Q: What is the target, and where is its site?

A: It is a YchJ family protein from Brevibacterium. The site includes a strand with a free edge, neighbouring aromatic side chains and several acidic residues.

Q: Here is the target sequence: MTDSTARTPDKLASAQPAQDQTAQDQTASAPVPPASASQASAPCPCGGYPKGATYSQCCEPALTLTTWPPTAQQLMRSRYTAHVKGDEDHLFRTWHPKTRPARIDVGDGAEWIGLRVEAVSAGGVQDEEGVVEYRAAYREPDGSSGELHEVARFVRRARRWMYLGPAEVLG

And the starting design, a 70-residue minibinder: MVLTFSNEHRPDPAASLAAARRRFRRFFNQRLGFPVDEADFDRAFRRLVERQGPGELRISHAEFQRALRQ

Predicted complex (target, then binder):
């Protein structure tokens, strides 16, 4: 296992879905099926990358270990979706061991209601480090609301993107 | 890392503050790099709330660390 360690740039995960979903919807002139099939295209909780992608097109492959996210932003989005779904295992395995807490608390009683990526610095398919600035909005069961704003650092470990922690904490 | 919390639609400010405290503890405790016992956390959180007045609560990692040092 010699290291031409740069990942190949032919990753499909950053590619647009096959086409604008608007065009696909129009070509499927058959009536869209009854409620039993309405789950086939559930929106990705992270808002989609590219925007509007469904859960199965965006974060599901990461949460099911079908693929490891090829960029820091996609890893971050998968971790957001893991919080939405209460998937502690995904948070554990994507958290860098150097900074991972002994116990991961995914929480409950809160509803994550949106994610906005503000900025991305590096973190591409050929990078070893990346920074993703994001805001995640939430609402509590009592109707209160709030926002988590993080400038999050990511690094590769054994060729896989890992969450390292908030930039201001890392020395 | 900054957690903000708005209580402008809250009928019960004490319950809203308790929810914010729980979420703040969850996110910051896992990312501090060192343990903080419950009493120190509560004292630091209370100081941050007292400094900011009513309405919207904004807590940063740096402000929380300063409040821990008293």
């Amino acid at each position: 296992m010699t290291d031409s360690t740069a990942r190949t740039p032919d990753k499909l995960a950053s590619a647009q879905p096959a086409q604008d979903q608007t065009a696909q919807d129009q070509t499927a002139s058959a009536p869209v099926p009854p409620a039993s099939a309405s789950q086939a295209s559930a929106p990705c909780p992270c808002g989609g990358y590219p925007k509007g992608a469904t859960y199965s097109q965006c974060c599901e492959p990461a949460l099911t270990l079908t693929t490891w996210p090829p960029t820091a932003q996609q890893l971050m989005r998968s971790r957001y979706t893991a919080h939405v779904k209460g998937d502690e295992d995904h948070l554990f395995r994507t958290w860098h061991p150097k900074t991972r807490p002994a116990r991961i608390d995914v929480g409950d009683g809160a509803e994550w209601i949106g994610l906005r990526v503000e900025a991305v610095s590096a973190g591409g398919v050929q990078d070893e480090e990346g920074v993703v600035e994001y805001r995640a909005a939430y609402r509590e069961p009592d109707g209160s609301s709030g926002e988590l704003h993080e400038v999050a650092r990511f690094v590769r470990r054994a060729r896989r993107w890992m969450y390292l922690g908030p930039a201001e904490v890392l020395g | 890392m900054v957690l903000t919390f708005s209580n402008e639609h809250r009928p019960d400010p004490a319950a809203s503050l308790a929810a914010a405290r729980r979420r703040f503890r969850r996110f910051f405790n896992q990312r501090l790099g060192f343990p903080v016992d419950e009493a120190d956390f509560d004292r630091a959180f209370r100081r941050l709330v007292e400094r900011q007045g009513p309405g919207e609560l904004r807590i940063s990692h740096a402000e929380f660390q300063r409040a821990l040092r008293q």

How do they meet?

A: The binder's first strand pairs with the target's S145 to H149, while its first helix lies against W95, D105, W112, Y138 and E140. Every residue discussed with a number above 70 belongs to the target, and the rest to the binder. All structures and binding effects here are computed, not measured. Each step is compared with the template, the best design so far.

Q: What does R10Y+R31I do?

A: Predicted binding is essentially unchanged, so the template stays. Y10 gains a hydrogen bond to the target's D142 and contact with S144. I31 keeps P166 but loses the arginine's contact with W95 and hydrogen bond to Y163. Gains and losses may cancel.

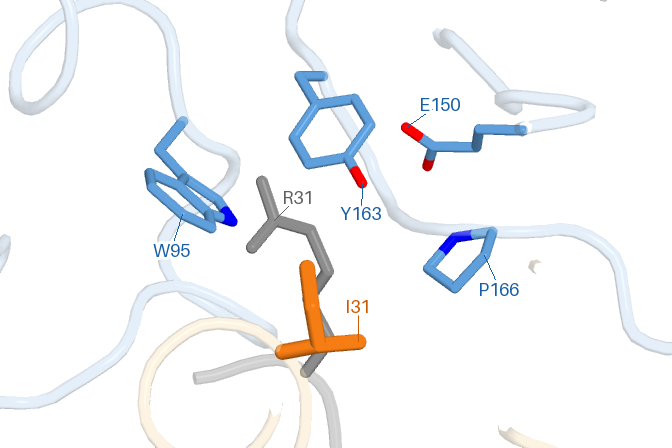
R31I near the target's W95, Y163 and P166, with the old side chain gray, the new one orange and target residues blue. These views use one predicted model apiece and draw its polar contacts as dashes; the text goes by what most predictions agree on, which may be fewer bonds.

Q: And L32Y?

A: Predicted binding is greatly improved, and this becomes the template. In the loop after the first helix, leucine only grazes the target's V169, whereas tyrosine rests against P166. Aromatic rings stack well on proline, a likely source of the gain. The binder's R31 also picks up a salt bridge to E150.

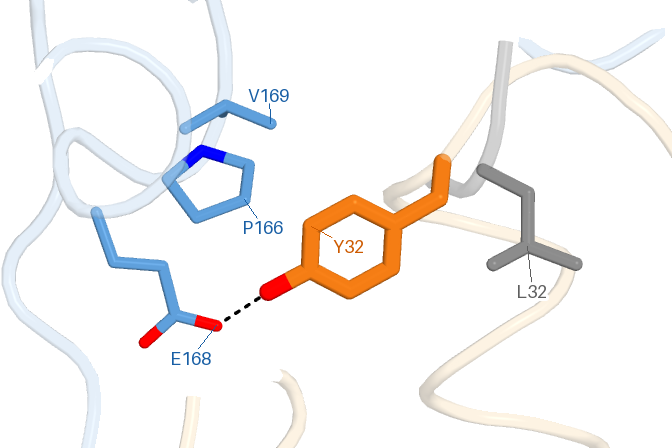
L32Y beside the target's P166, E168 and V169.

Q: What about F5M+R10K+R22I?

A: It scores far below the template. K10 trades a hydrogen bond to the backbone of the target's D142 for a salt bridge, and R31 loses packing against E150. Position 5 stays marginal and position 22 stays out of contact, so the contacts hardly explain so large a drop.

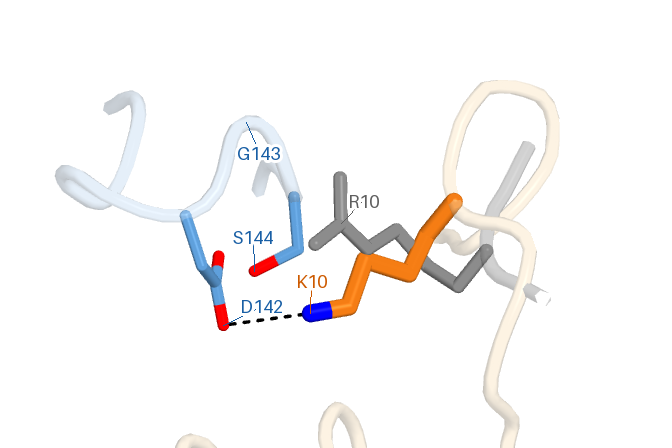
R10K beside the target's D142, G143 and S144.

Q: How does M1H+Y32L fare?

A: Predicted binding is much weaker. H1 touches the target's P166 but gives up methionine's contact with L148 and the backbone hydrogen bond to E168. L32 has no lasting partner. Undoing the tyrosine substitution could explain much of the loss alone.

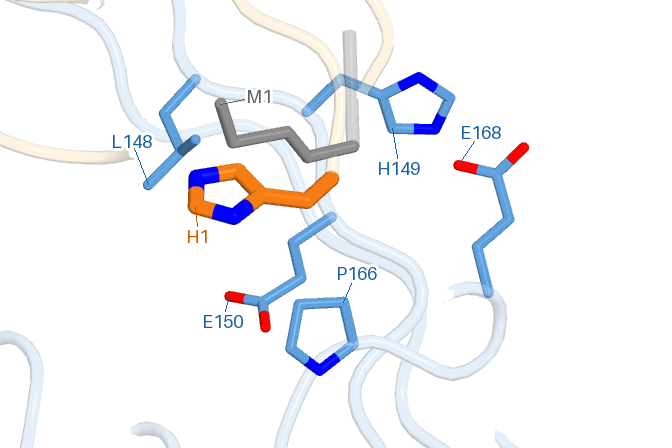
M1H among the target's L148, P166 and E168.

Q: What happens with F27E?

A: It is predicted to impair binding severely, and the binder can no longer be placed reliably. F27, on the first helix, sits against the target's W112, Y138 and L148. Glutamate probably fails because it brings a charge into that hydrophobic patch and removes the ring covering it.

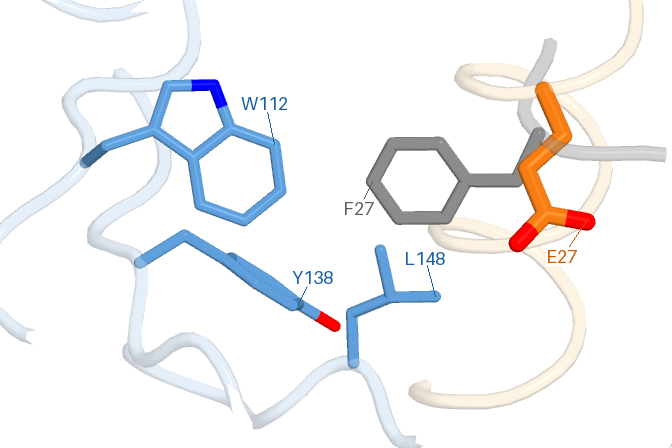
F27E facing the target's W112, Y138 and L148.

Q: Next is L3S+F5M+R26V.

A: This scores far below the template. S3 loses leucine's contact with the target's Y138, M5 finds no partner, and V26 only brushes D105 and D108, with which arginine forms salt bridges. The binder shifts, and V2 and T4 lose their strand pairing. No single substitution can be blamed.

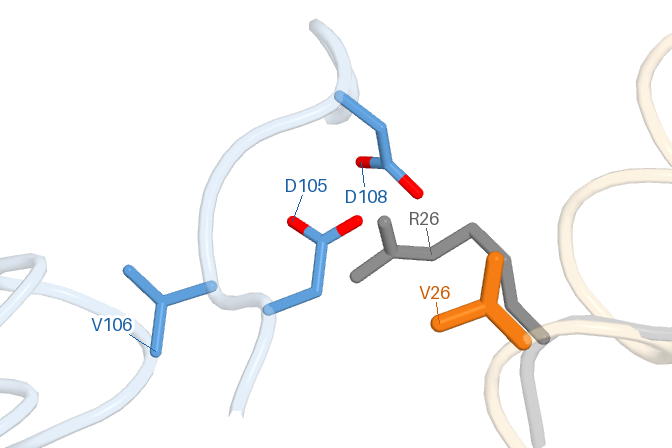
R26V near the target's D105 and D108.

Q: And L3P+Q30T?

A: Predicted binding is sharply reduced, with no trustworthy placement. In the template, L3 contacts the target's Y138, and Q30 lies against W95 and P101. Proline lacks a backbone NH and may distort the pairing strand, while threonine may be too short to replace glutamine.

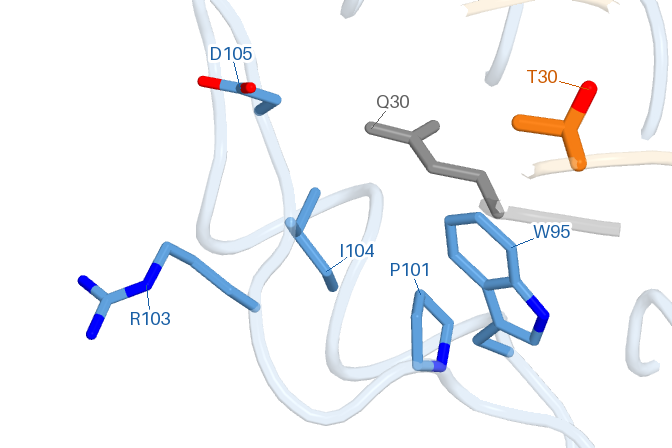
Q30T laid onto the template's pose, near the target's W95, P101 and D105.

Q: What about F27V+Q30Y?

A: It too is predicted to impair binding heavily, leaving the pose uncertain. Valine plausibly covers too little of the target's W112, Y138 and L148, and tyrosine may crowd glutamine's place by W95 and P101. Their effects cannot be separated.

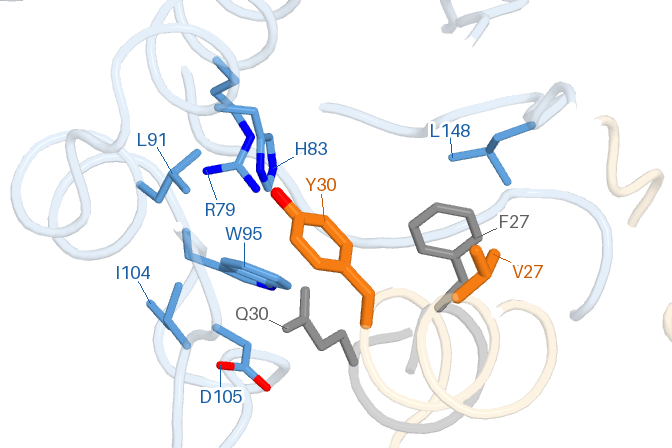
F27V+Q30Y laid onto the template's pose, near the target's W95, D105 and L148.

Q: What does Y32H do?

A: Predicted binding is weaker. Histidine does not maintain tyrosine's contact with the target's P166. Being aromatic is apparently not enough, and the larger, less polar ring seems to fit better.

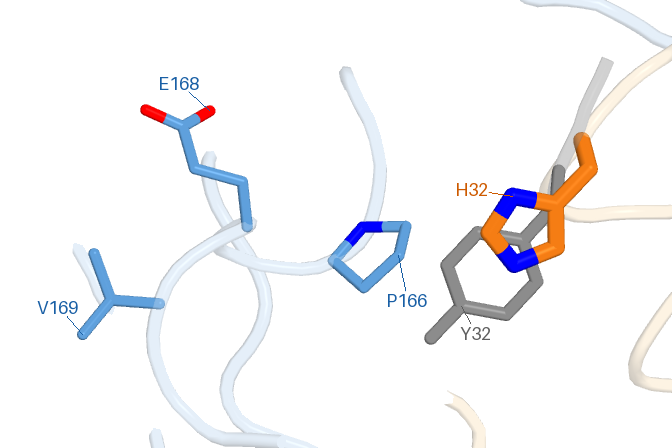
Y32H beside the target's P166, E168 and V169.

Q: And Q30K?

A: It scores far below the template. Lysine gains a salt bridge to the target's D108 and a hydrogen bond to the backbone of D105, but leaves W95 and P101. The binder's R26 also loses its salt bridge to D105. The new charge pair seems a poor exchange for glutamine's packing.

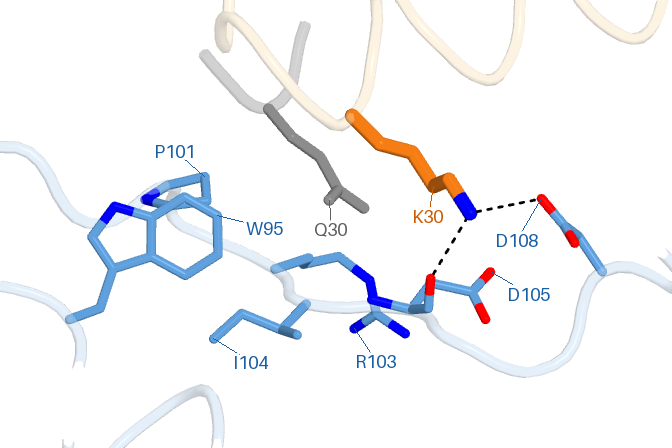
Q30K among the target's W95, P101, D105 and D108.

Q: How does L3W+R26S fare?

A: Predicted binding is improved, making this the template. W3 hydrogen-bonds to the target's Y138, which leucine simply rests against. S26 replaces arginine's salt bridges to D105 and D108 with a hydrogen bond to D105. The binder's S6 regains its backbone pairing with S145, and Q30 settles against D105. Either substitution could be responsible, but those salt bridges are evidently dispensable here.

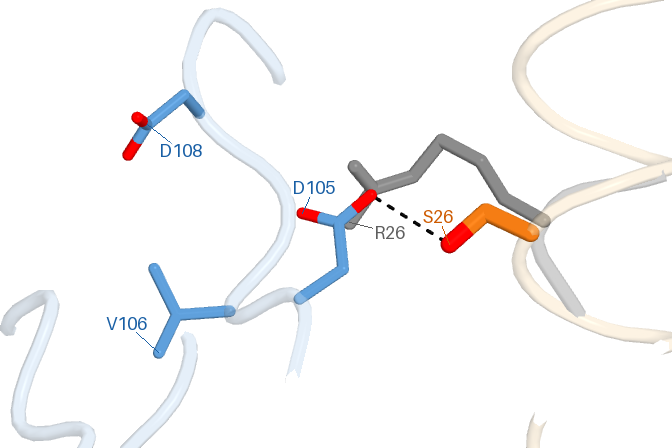
R26S near the target's D105 and D108.

Q: What about R10V+S16A+A19R?

A: Predicted binding is stronger, and all three pass into the template. Where A19 only grazes the target's D142, R19 forms a salt bridge with it and lies along E140. V10 keeps contact with G143 and adds S144, while position 16 stays peripheral. A positive charge at this acidic turn is a plausible cause, though it is not tested alone.

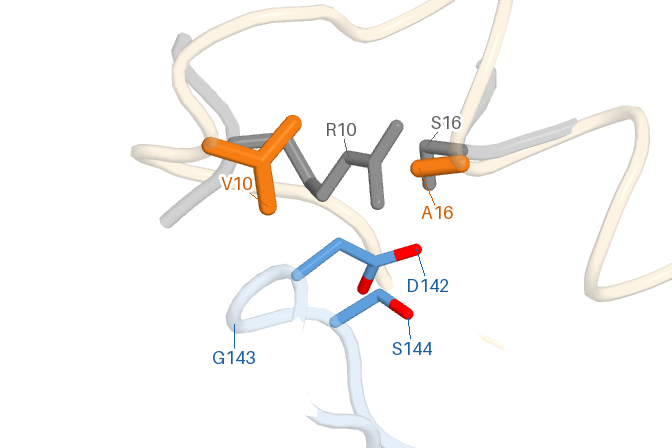
R10V+S16A beside the target's D142, G143 and S144.

Q: Next is R21K+G55H.

A: It scores about level with the template, which is kept. Neither position engages the target before or after, though some contacts elsewhere change.

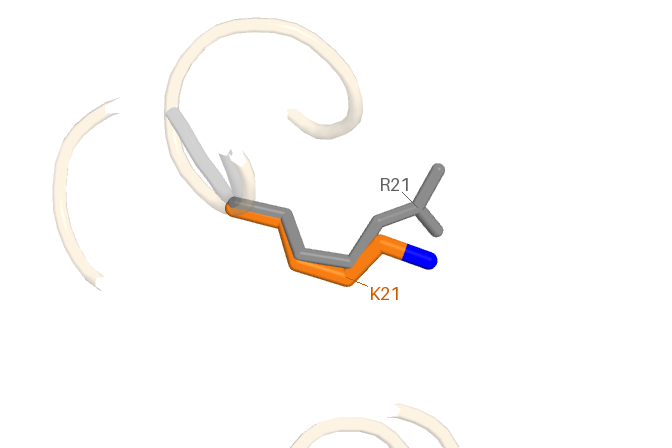
R21K, with no target residue close enough to draw.

Q: And V10Q+R19K+Q30D?

A: Predicted binding is greatly reduced. Q10 loses the target's G143 and S144, and K19 keeps the D142 salt bridge but leaves E140. D30 only skims W95, P101 and D105, losing glutamine's hydrogen bond to the D105 backbone. A short acid beside another aspartate is a likely liability, though all three substitutions may contribute.

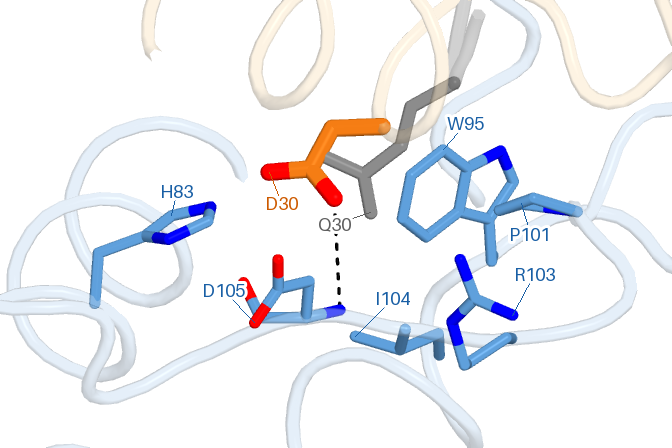
Q30D near the target's W95, P101 and D105.

Q: What does M1Y+R31H+Y32M do?

A: It is predicted to impair binding. Y1 contacts the target's P166 and V169 instead of L148. H31 touches W95, Y163 and P166 but lacks the E150 salt bridge. M32 loses what tyrosine has in this template: contact with P166 and V169 and a hydrogen bond to E168. The binder's F27 also slips off W112 and Y138. The result fits a preference for Y32 without isolating it.

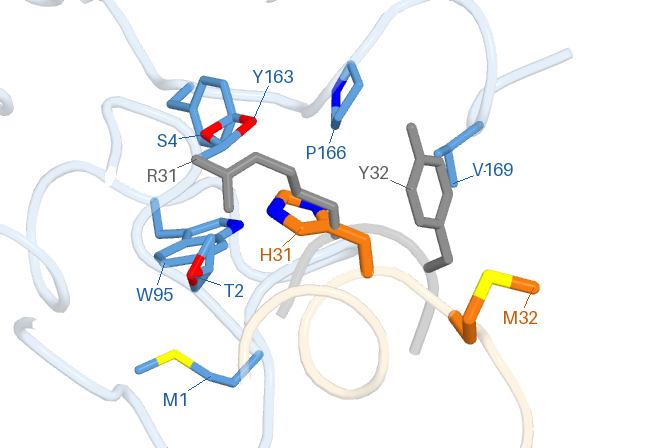
R31H+Y32M near the target's W95, Y163, P166 and V169.

Q: How about E50D+G55H?

A: Predicted binding is about the same, and the template stands. Position 50, in the second helix, and position 55, in a loop, have no lasting target contact with either side chain.

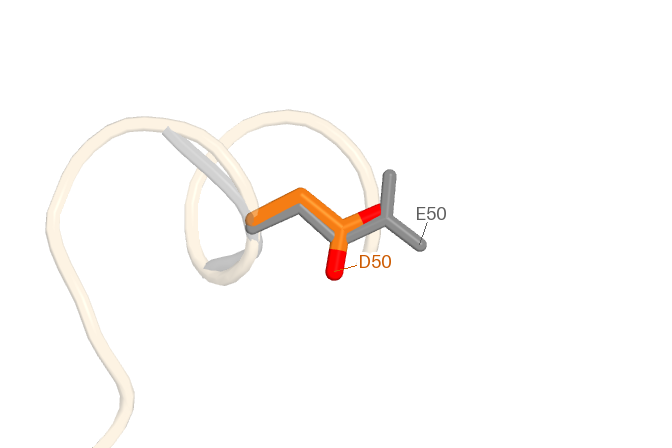
E50D, with no target residue near enough to show.

Q: And V2T+G33K?

A: Predicted binding is practically unchanged, so neither is adopted. T2 keeps valine's hydrogen bond to the target's H149, as expected for a bond between backbones. Unlike glycine, K33 reaches T99 and the backbone of R100, without evident benefit.

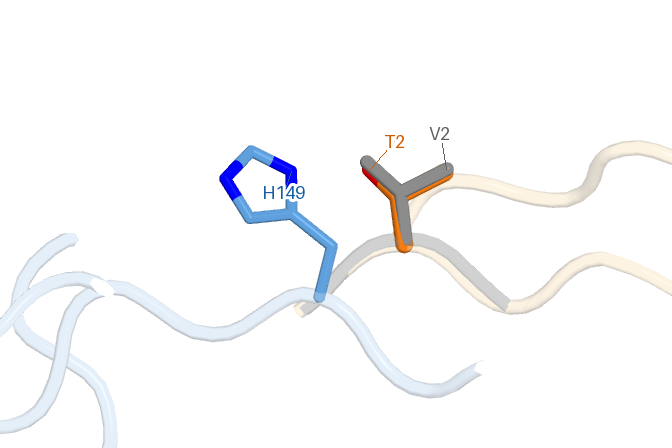
V2T beside the target's H149.

Q: What happens with M1D+R23K+R31K?

A: It scores far below the template, and no dependable pose emerges. In the template, M1 rests on the target's L148, R23 lies against G107 and Y138 while bonding to E140 and the D108 backbone, and R31 pairs with E150. Lysine keeps the charge but may not reproduce arginine's reach and hydrogen bonding, and aspartate is a poor partner for leucine. Which loss matters most is unresolved.

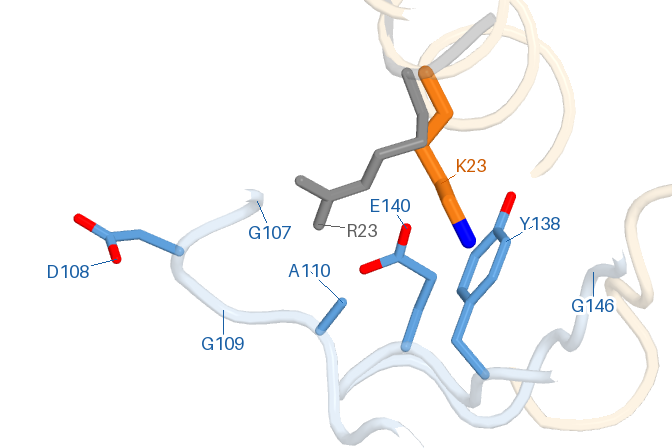
R23K laid onto the template's pose, near the target's G107, D108, Y138 and E140.

Q: Which design is best overall?

A: The one carrying L3W+R10V+S16A+A19R+R26S+L32Y. It scores far above the start, and its interface is modelled with confidence.

Its sequence: MVWTFSNEHVPDPAAALARARRRFRSFFNQRYGFPVDEADFDRAFRRLVERQGPGELRISHAEFQRALRQ

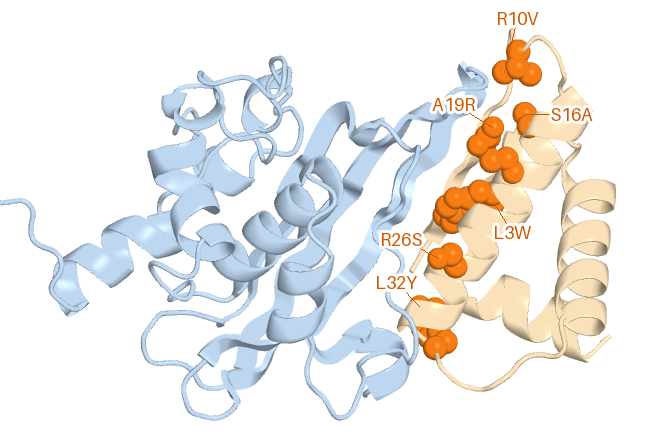
The final complex, with the target pale blue, the binder pale orange and side chains that differ from the start as orange spheres.

Q: So what does this target want from a binder?

A: The predictions favor a strand whose positions 2, 4 and 6 pair with the target's H149, E147 and S145, next to a helix that covers the aromatic residues. Single substitutions give the clearest preferences: phenylalanine at 27 against W112 and Y138, glutamine at 30 against W95 and P101, and tyrosine at 32 against P166.

Combined substitutions suggest, less firmly, methionine at 1 by L148, tryptophan at 3 by Y138, valine at 10 by G143 and serine at 26 by D105. They also point to arginines at 19, 23 and 31, facing D142, E140 and E150.

The predictions disfavor a charge at 27 or 30, leucine or histidine at 32, and probably proline in the pairing strand. Changes away from the interface, at 21, 50 and 55, make little difference. Acidic as the site is, an added salt bridge is not predicted to help when it costs packing against the target's rings.